Client: The target is acetolactate synthase II small subunit from Gammaproteobacteria, with this sequence: MRYQFEMTLRRAEGALVRVLGTTERRGFRPLTFEGAAGEDDDRWSLRMTVEGDRAASALQGQLAKLYDCLSVEVQPCR

The starting antibody Fv, numbered sequentially along each chain, is: VH: QVQLVQSGAEVKKPGASVKVSCKASGYTFLLYGIHWVRQAPGQGLEWMGYIDLRYGETKYNEKFKGKATMTSDTSASTAYMELSSLRSDDTAVYYCARNSWLNPETLEYWGQGTTVTVSS VL: DIVMTQSPSTLSASVGDRVTITCKASQSIFEDVAWYQQKPGKAPKLLISDADDLESGVPSRFSGSGSGTEFTLTISSLQPDDFATYFCQQEETAYLTFGQGTKLEIK

Co-folded model of the target and the binder:
Amino acid sequence: MRYQFEMTLRRAEGALVRVLGTTERRGFRPLTFEGAAGEDDDRWSLRMTVEGDRAASALQGQLAKLYDCLSVEVQPCR
Amino acid sequence: QVQLVQSGAEVKKPGASVKVSCKASGYTFLLYGIHWVRQAPGQGLEWMGYIDLRYGETKYNEKFKGKATMTSDTSASTAYMELSSLRSDDTAVYYCARNSWLNPETLEYWGQGTTVTVSS
Amino acid sequence: DIVMTQSPSTLSASVGDRVTITCKASQSIFEDVAWYQQKPGKAPKLLISDADDLESGVPSRFSGSGSGTEFTLTISSLQPDDFATYFCQQEETAYLTFGQGTKLEIK
Repeated sequence: MRYQFEMTLRRAEGALVRVLGTTERRGFRPLTFEGAAGEDDDRWSLRMTVEGDRAASALQGQLAKLYDCLSVEVQPCR
Repeated sequence: QVQLVQSGAEVKKPGASVKVSCKASGYTFLLYGIHWVRQAPGQGLEWMGYIDLRYGETKYNEKFKGKATMTSDTSASTAYMELSSLRSDDTAVYYCARNSWLNPETLEYWGQGTTVTVSS
Repeated sequence: DIVMTQSPSTLSASVGDRVTITCKASQSIFEDVAWYQQKPGKAPKLLISDADDLESGVPSRFSGSGSGTEFTLTISSLQPDDFATYFCQQEETAYLTFGQGTKLEIK
């Protein structure tokens, strides 16, 4: 099953790595990972596509608990 | 390696306050949070709250809101917990613990504990 | 407020025995359980996170399993060093809660 996650993160050392590490630890495989921050922006906007056999809510809940995470939304890939 | 070294045992009278320290070493202090857990004599473990050092945010177990104040000194790599208006039922061992890299709720490393005794 | 209930409260066993400690959550917590060992006068030590993920340096005779609301810690062949109190902890929410503990005693 493939899912697209859209996240806003606080811009901190290790924030992106924690998202990817959490994703893999929860049994999902990252397929794509796109992010951007502006020069004056203290946030990361990020879009990630993942593949896994578990419900997307399991990963969404774990990503939402990261100290770095301000928001996380998920939908099935088309 | 990662160490959390807590301040020594304290004996206090009811109504006093106490400030327990937790000095961290062997890792980058600001990348993690510090949780505080208490254990009354002969009892189990009770989570009191945490301080997130990256963002300066605190969260308290409602039971300890107004009783405990969690702070830090990043230049000294030290977290603090102050207990106010001490009562005899605040007698316990107080632990600090650091979360794991990937999970803020997993308590990977623990301090040795600080015994606080409240008696007349 | 997720209540974690351990059983048994006390367990007597002999060296070499296989022992199992159970933890039940008051609601589904997926695989979000940690297990700790505590010896008298010492701080707790993390054994297992994420229900079955063994921490580095923990002997392989320790294992964890479960999902949803029921979780187990198993010691496959009990050693003298394993006589201690064991706690489960839910790691699903930011308000951490522990089971009441299971004291493992020598028979």

Consultant: Every structure and outcome here is a model's prediction, and none is a laboratory measurement.

Client: The first variant has heavy Y50W and light D50E. The tyrosine rests on target Y67, and the aspartate forms salt bridges with target R25 and R26. What happens?

Consultant: It underperforms in silico, so the starting design stays as the parent, the best design so far. The model finds no reliable binding arrangement. Both changes preserve chemistry but add size, so one or both sites may be short of room.

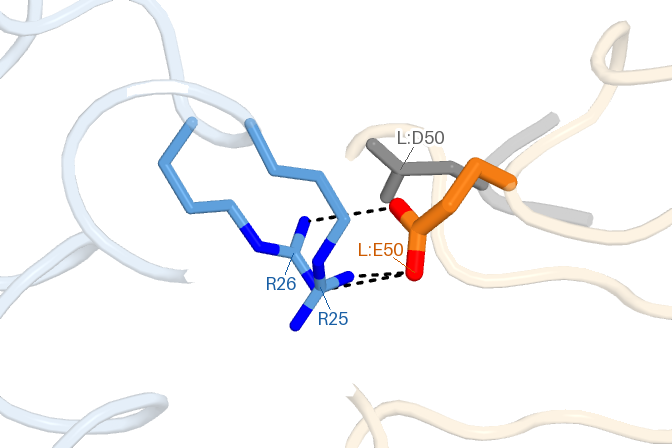
Light D50E is shown near target R25 and R26, with the old side chain gray, the new one orange and target residues blue. Throughout, dashed lines are the polar contacts of just the one model drawn; a bond that most other predictions lack is treated as absent in the text.

Client: What about heavy Y50P with light D32P? Heavy Y50 meets target Y67, while light D32 pairs with target R26 and hydrogen-bonds to target Q62.

Consultant: That is predicted to be neutral, and the parent stays. Heavy P50 only grazes target Y67, and light P32 lies against target R26. New contacts elsewhere, including heavy W101 with target V17, may offset the lost ones.

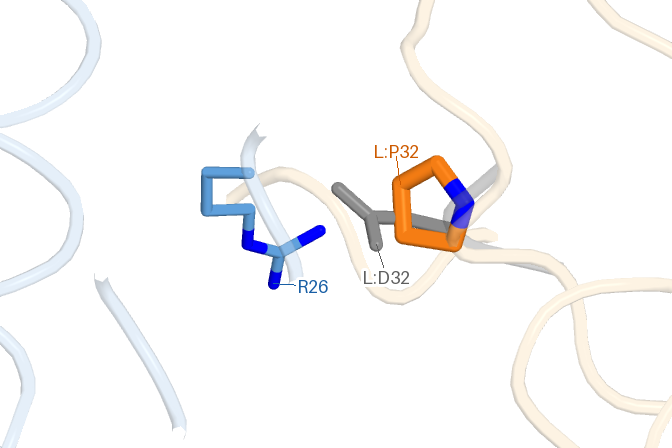
Light D32P appears beside target R26, with the old binder overlaid on the new pose.

Client: And heavy G33R with heavy E105D? The glycine just brushes target Y67, and the glutamate makes a salt bridge with target K65.

Consultant: This variant is far less likely to bind, by the model, which cannot place it with confidence. Arginine may not fit where glycine sits, or the shorter aspartate may fall short of the lysine.

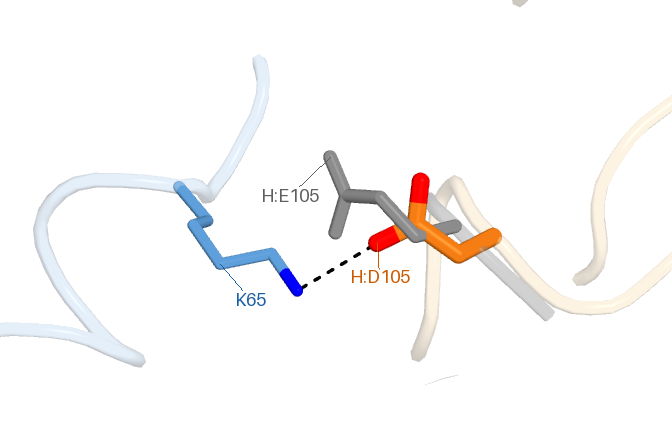
Heavy E105D is shown with target K65.

Client: Next come heavy D52Y and heavy W101F. The aspartate touches target Y67, and the tryptophan lies on target G14 and R18.

Consultant: Together they are expected to enhance affinity greatly, and this becomes the parent. Heavy Y52 contacts target Y67 and D68, hydrogen-bonding to the latter. Heavy F101 sits on target V17 and R18, with a backbone hydrogen bond to that arginine. Hydrogen bonds also appear from heavy L31, heavy N99 and light S49 to target R18, Y67 and R25, respectively. Removing an acid near target D68 may help, as may a smaller ring against the helix, but neither change is isolated.

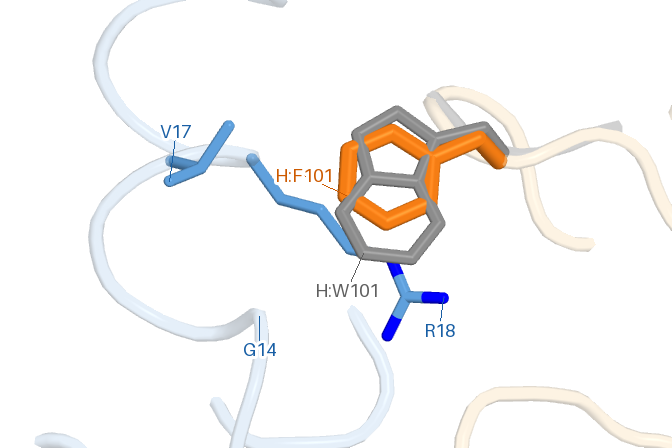
Heavy W101F is shown among target G14, V17 and R18.

Client: How do heavy F101Q and light E91Y fare? The phenylalanine covers target V17 and R18, and the glutamate has a backbone hydrogen bond with target K65.

Consultant: They are far inferior to the new parent by the score. No dependable pose emerges, so the cause is uncertain. Glutamine may be too polar for the patch around target V17, or the tyrosine may crowd its neighbours.

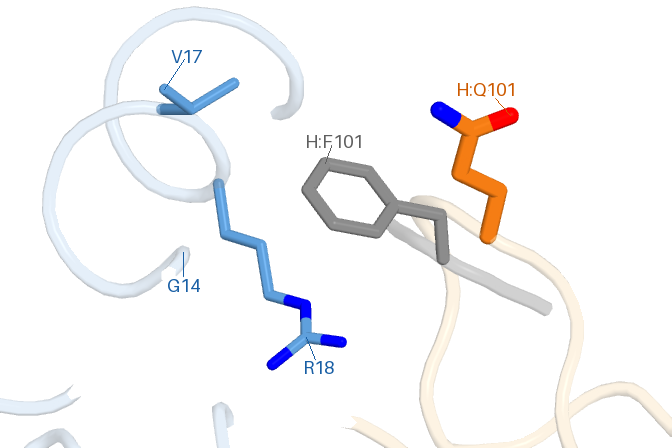
Heavy F101Q is overlaid on the parent's pose near target G14, V17 and R18.

Client: Take heavy Y32K and heavy Y55W. The first tyrosine skims target R18 and Y67, and the second leans on target R10.

Consultant: The pair is predicted to be strongly deleterious, and the model settles on no convincing complex. Lysine could be repelled by target R18, while tryptophan could be too bulky beside target R10.

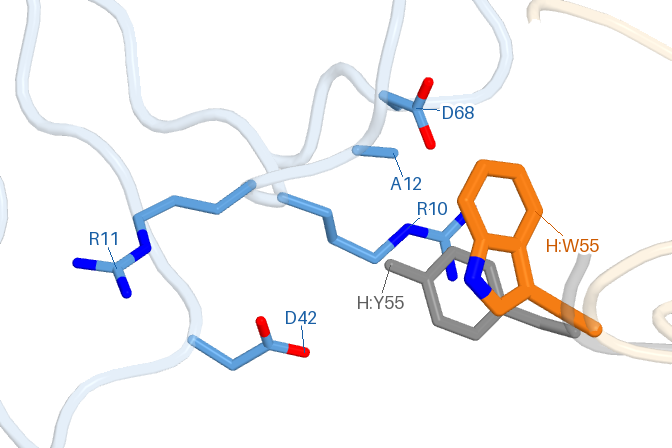
Heavy Y55W is overlaid on the parent's pose near target R10, A12 and D68.

Client: What of heavy F101M with heavy L102F? The phenylalanine contacts target V17 and R18, and the leucine contacts target R18 and G21.

Consultant: They are expected to reduce affinity sharply. Heavy F102 keeps the leucine's contacts and reaches target T22 and R25, but heavy M101 hardly meets target R18. That arginine also loses its backbone hydrogen bonds with heavy 31 and 101. A flexible methionine may seat the loop less well than a ring does.

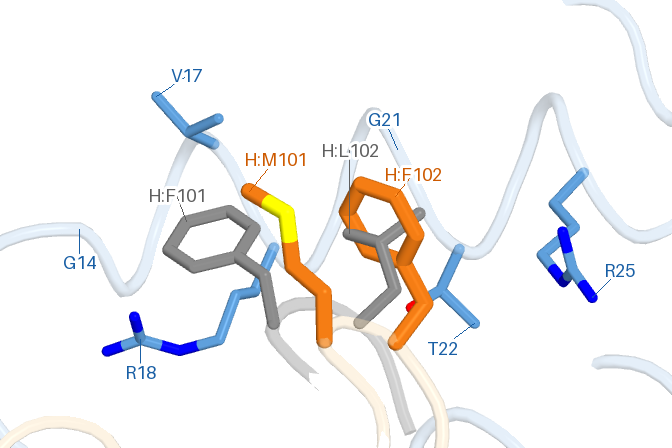
Heavy F101M and L102F are shown against target V17, R18, G21, T22 and R25.

Client: Suppose the changes are heavy L31W and heavy L102H. Heavy L31 touches target E13 and has a backbone hydrogen bond with target R18; heavy L102 lies on target R18 and G21.

Consultant: That underperforms badly in silico. Heavy W31 retains its contacts and adds target G14. Heavy H102 leaves target R18, lying along target G21, T22 and R25 and hydrogen-bonding to the glycine's backbone, while light D50 loses close contact with target R25. These shifts don't clearly explain so large a drop, though leaving target R18 may contribute.

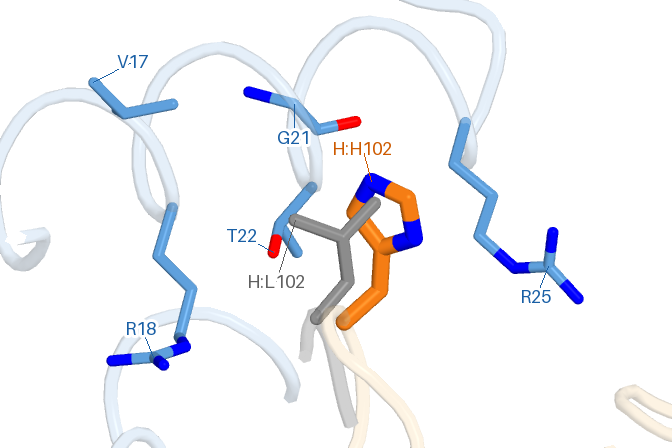
Heavy L102H appears with target R18, G21, T22 and R25.

Client: And heavy Y52R with heavy N103Y? The tyrosine engages target Y67 and D68, whereas the asparagine only brushes target Q62 and K65.

Consultant: By the model, binding is much less likely, and there is no trustworthy pose. Arginine might seem a match for target D68, but it gives up the ring and brings positive charge near target R10. Added bulk at heavy 103 could also be responsible.

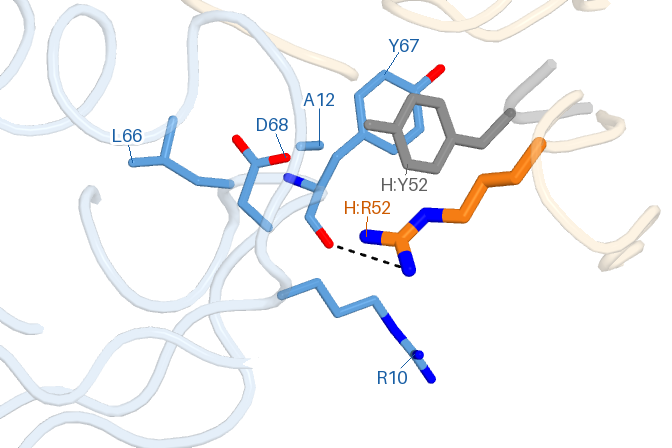
Heavy Y52R is shown near target R10, Y67 and D68.

Client: Now heavy Y55E and heavy E105Y. The tyrosine rests on target R10, and the glutamate pairs with target K65.

Consultant: This variant is inferior by the score. Both new residues touch the same partners, but the salt bridge to target K65 goes and none forms with target R10. The cost may come from that lost bridge or from losing the ring at heavy 55.

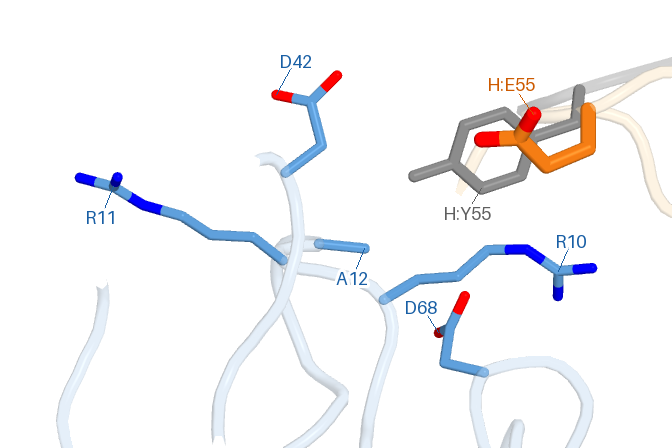
Heavy Y55E is shown beside target R10, A12 and D68.

Client: How about heavy Y55S and heavy N99D? The tyrosine again contacts target R10, and the asparagine hydrogen-bonds to target Y67.

Consultant: They are predicted to be deleterious. Heavy D99 keeps the hydrogen bond, but heavy S55 scarcely reaches target R10, and light S49 loses its bond to target R25. Serine is probably a poor substitute for a ring lying against arginine, although the new charge at heavy 99 may matter too.

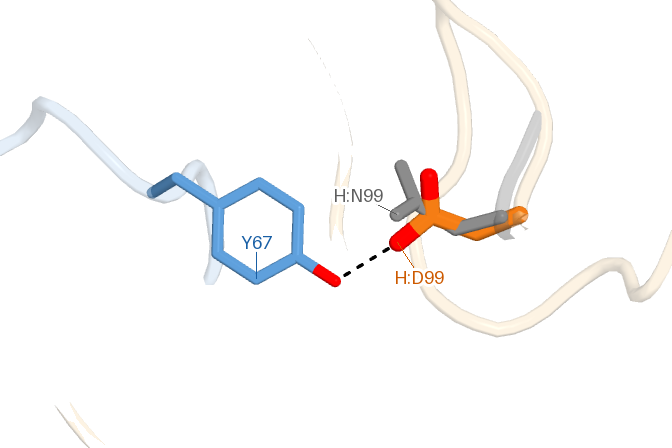
Heavy N99D appears next to target Y67.

Client: Consider light E31Y and light D53E. The glutamate forms a salt bridge with target R54, and the aspartate grazes target R25.

Consultant: Affinity is expected to stay about the same, so the parent is kept. Light Y31 lies against target R54, and light E53 remains marginal. Ring contact with the arginine may compensate for the lost charge pair.

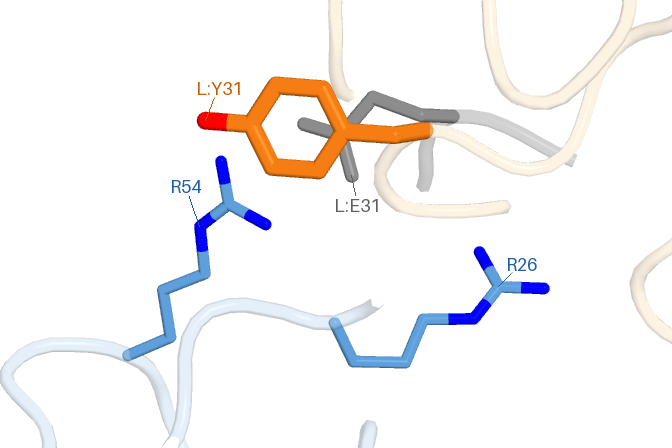
Light E31Y is shown with target R26 and R54.

Client: What follows from heavy L102I and light S49F? The leucine touches target R18 and G21, and the serine, a framework residue, hydrogen-bonds to target R25.

Consultant: A large reduction in affinity is expected. Heavy I102 keeps only target G21, and light F49 has no stable target contact. Isoleucine branches closer to the backbone, which may keep it from target R18, and phenylalanine has no hydroxyl to replace the serine's bond.

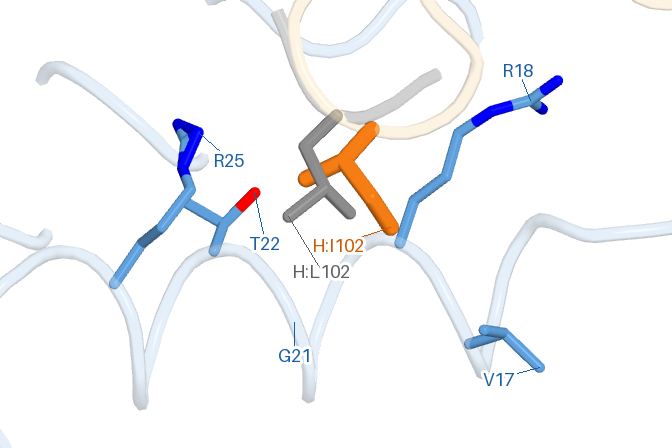
Heavy L102I is shown near target R18, G21 and R25.

Client: Then heavy L31H with light E31R? The leucine contacts target E13 and R18, and the glutamate pairs with target R54.

Consultant: By the score, this is far inferior. Heavy H31 touches target A12 and E13, while light R31 finds no steady partner, plausibly because target R54 repels it. Target R18 loses its backbone hydrogen bonds with heavy 31 and 101, and heavy Y52 lets go of target D68.

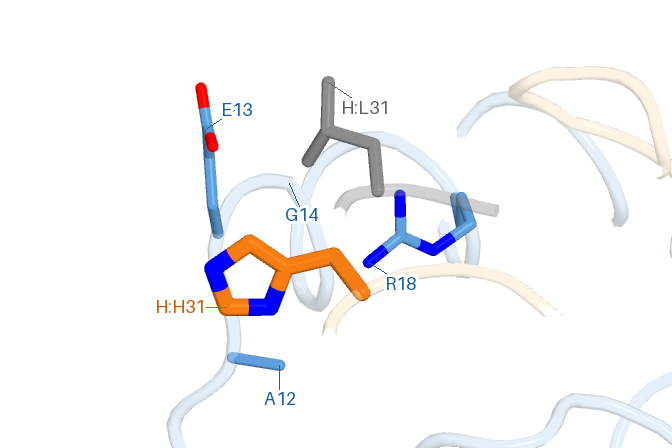
Heavy L31H appears among target A12, E13, G14 and R18.

Client: And heavy L31G with light F30E? The leucine has those same contacts with target E13 and R18, and the phenylalanine sits on target A58.

Consultant: The prediction is neutral, and the parent stands. Heavy G31 gives up target E13 but keeps the backbone hydrogen bond with target R18, which needs no binder side chain. Light E30 forms a salt bridge with target R54, perhaps balancing the lost contacts.

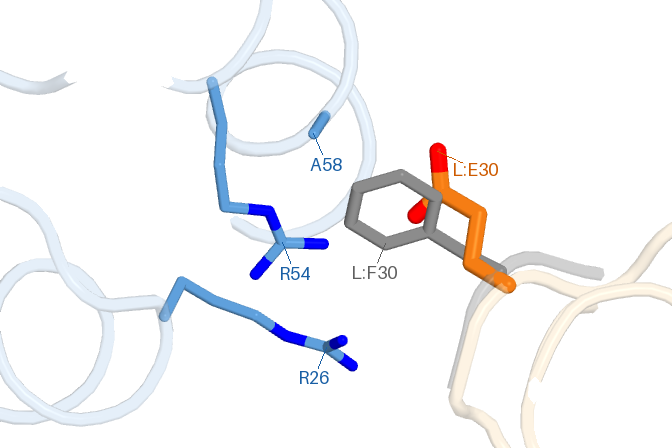
Light F30E is shown with target R26, R54 and A58.

Client: What about heavy E105Y with light E91T? Both glutamates meet target K65, the heavy one through a salt bridge and the light one through a backbone hydrogen bond.

Consultant: This outperforms the parent in silico and replaces it. Heavy Y105 lies against target K65, light T91 keeps the backbone bond, and light D32 gains a salt bridge to that lysine. Heavy L102 also reaches target R25, and light E92 hydrogen-bonds to target Q62. Removing neighbouring acids may ease repulsion while leaving the lysine a charged partner. Heavy E105Y underperforms when paired with heavy Y55E, so the accompanying change matters.

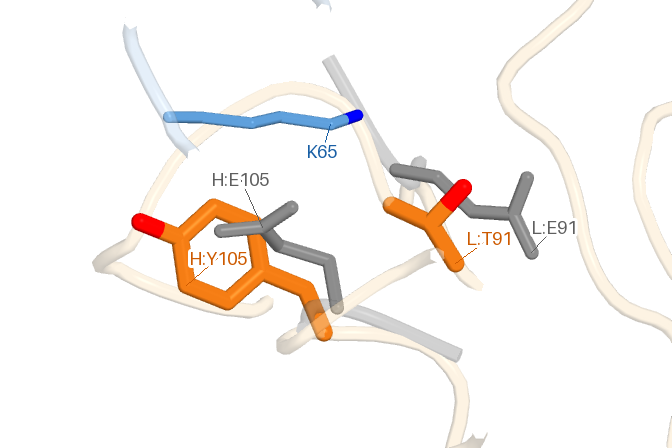
Heavy E105Y and light E91T are shown around target K65.

Client: From that parent, how do heavy Y55Q and light E92K do? The tyrosine leans on target R10, and the glutamate hydrogen-bonds to target Q62.

Consultant: They are predicted to be strongly deleterious. Heavy Q55 still touches target R10, but light K92 loses the bond to target Q62 and merely skims target K65. Light E31 also loses a salt bridge with target R26. Lysine probably suits this basic patch poorly, and the missing ring may add to the cost.

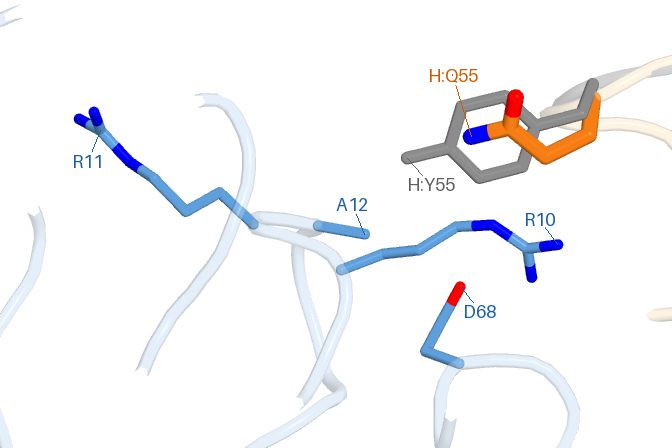
Heavy Y55Q appears beside target R10, A12 and D68.

Client: Which design comes out best overall?

Consultant: The one carrying heavy D52Y, W101F and E105Y with light E91T. It is far superior to the start by the score, and its interface is predicted with confidence. Its sequence is: VH: QVQLVQSGAEVKKPGASVKVSCKASGYTFLLYGIHWVRQAPGQGLEWMGYIYLRYGETKYNEKFKGKATMTSDTSASTAYMELSSLRSDDTAVYYCARNSFLNPYTLEYWGQGTTVTVSS VL: DIVMTQSPSTLSASVGDRVTITCKASQSIFEDVAWYQQKPGKAPKLLISDADDLESGVPSRFSGSGSGTEFTLTISSLQPDDFATYFCQQTETAYLTFGQGTKLEIK

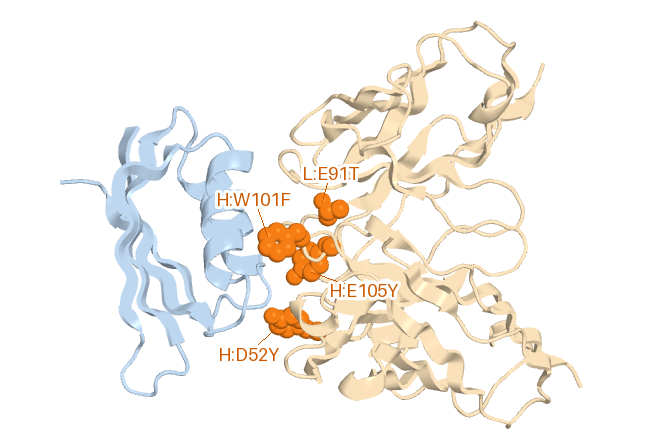
The final complex shows the target in pale blue and the binder in pale orange, with side chains that differ from the start as orange spheres.

Client: So what does this target want from a binder?

Consultant: The changes come in pairs, so preferences at single positions are inferences. Along the target helix from V17 to R25, the predictions favor phenylalanine at heavy 101 and leucine at heavy 102, with backbone hydrogen bonds from heavy 31 and 101 to target R18. Around target Y67 and D68, they favor heavy Y52, supported by heavy N99. At target R10 they favor keeping heavy Y55, alongside the salt bridge from heavy E57.

Target K65 is best served in the model by heavy Y105 together with light T91. Acids at light 31, 32, 50 and 92 complement target R25, R26, R54, Q62 and K65, although uncharged replacements at light 31 and 32 can be tolerated.

The predictions argue against adding lysine or arginine opposite this largely basic surface, since every variant that does so underperforms badly. They also discourage giving up the rings at heavy 52, 55 and 101, or reshaping heavy 102, even with a residue as similar as isoleucine.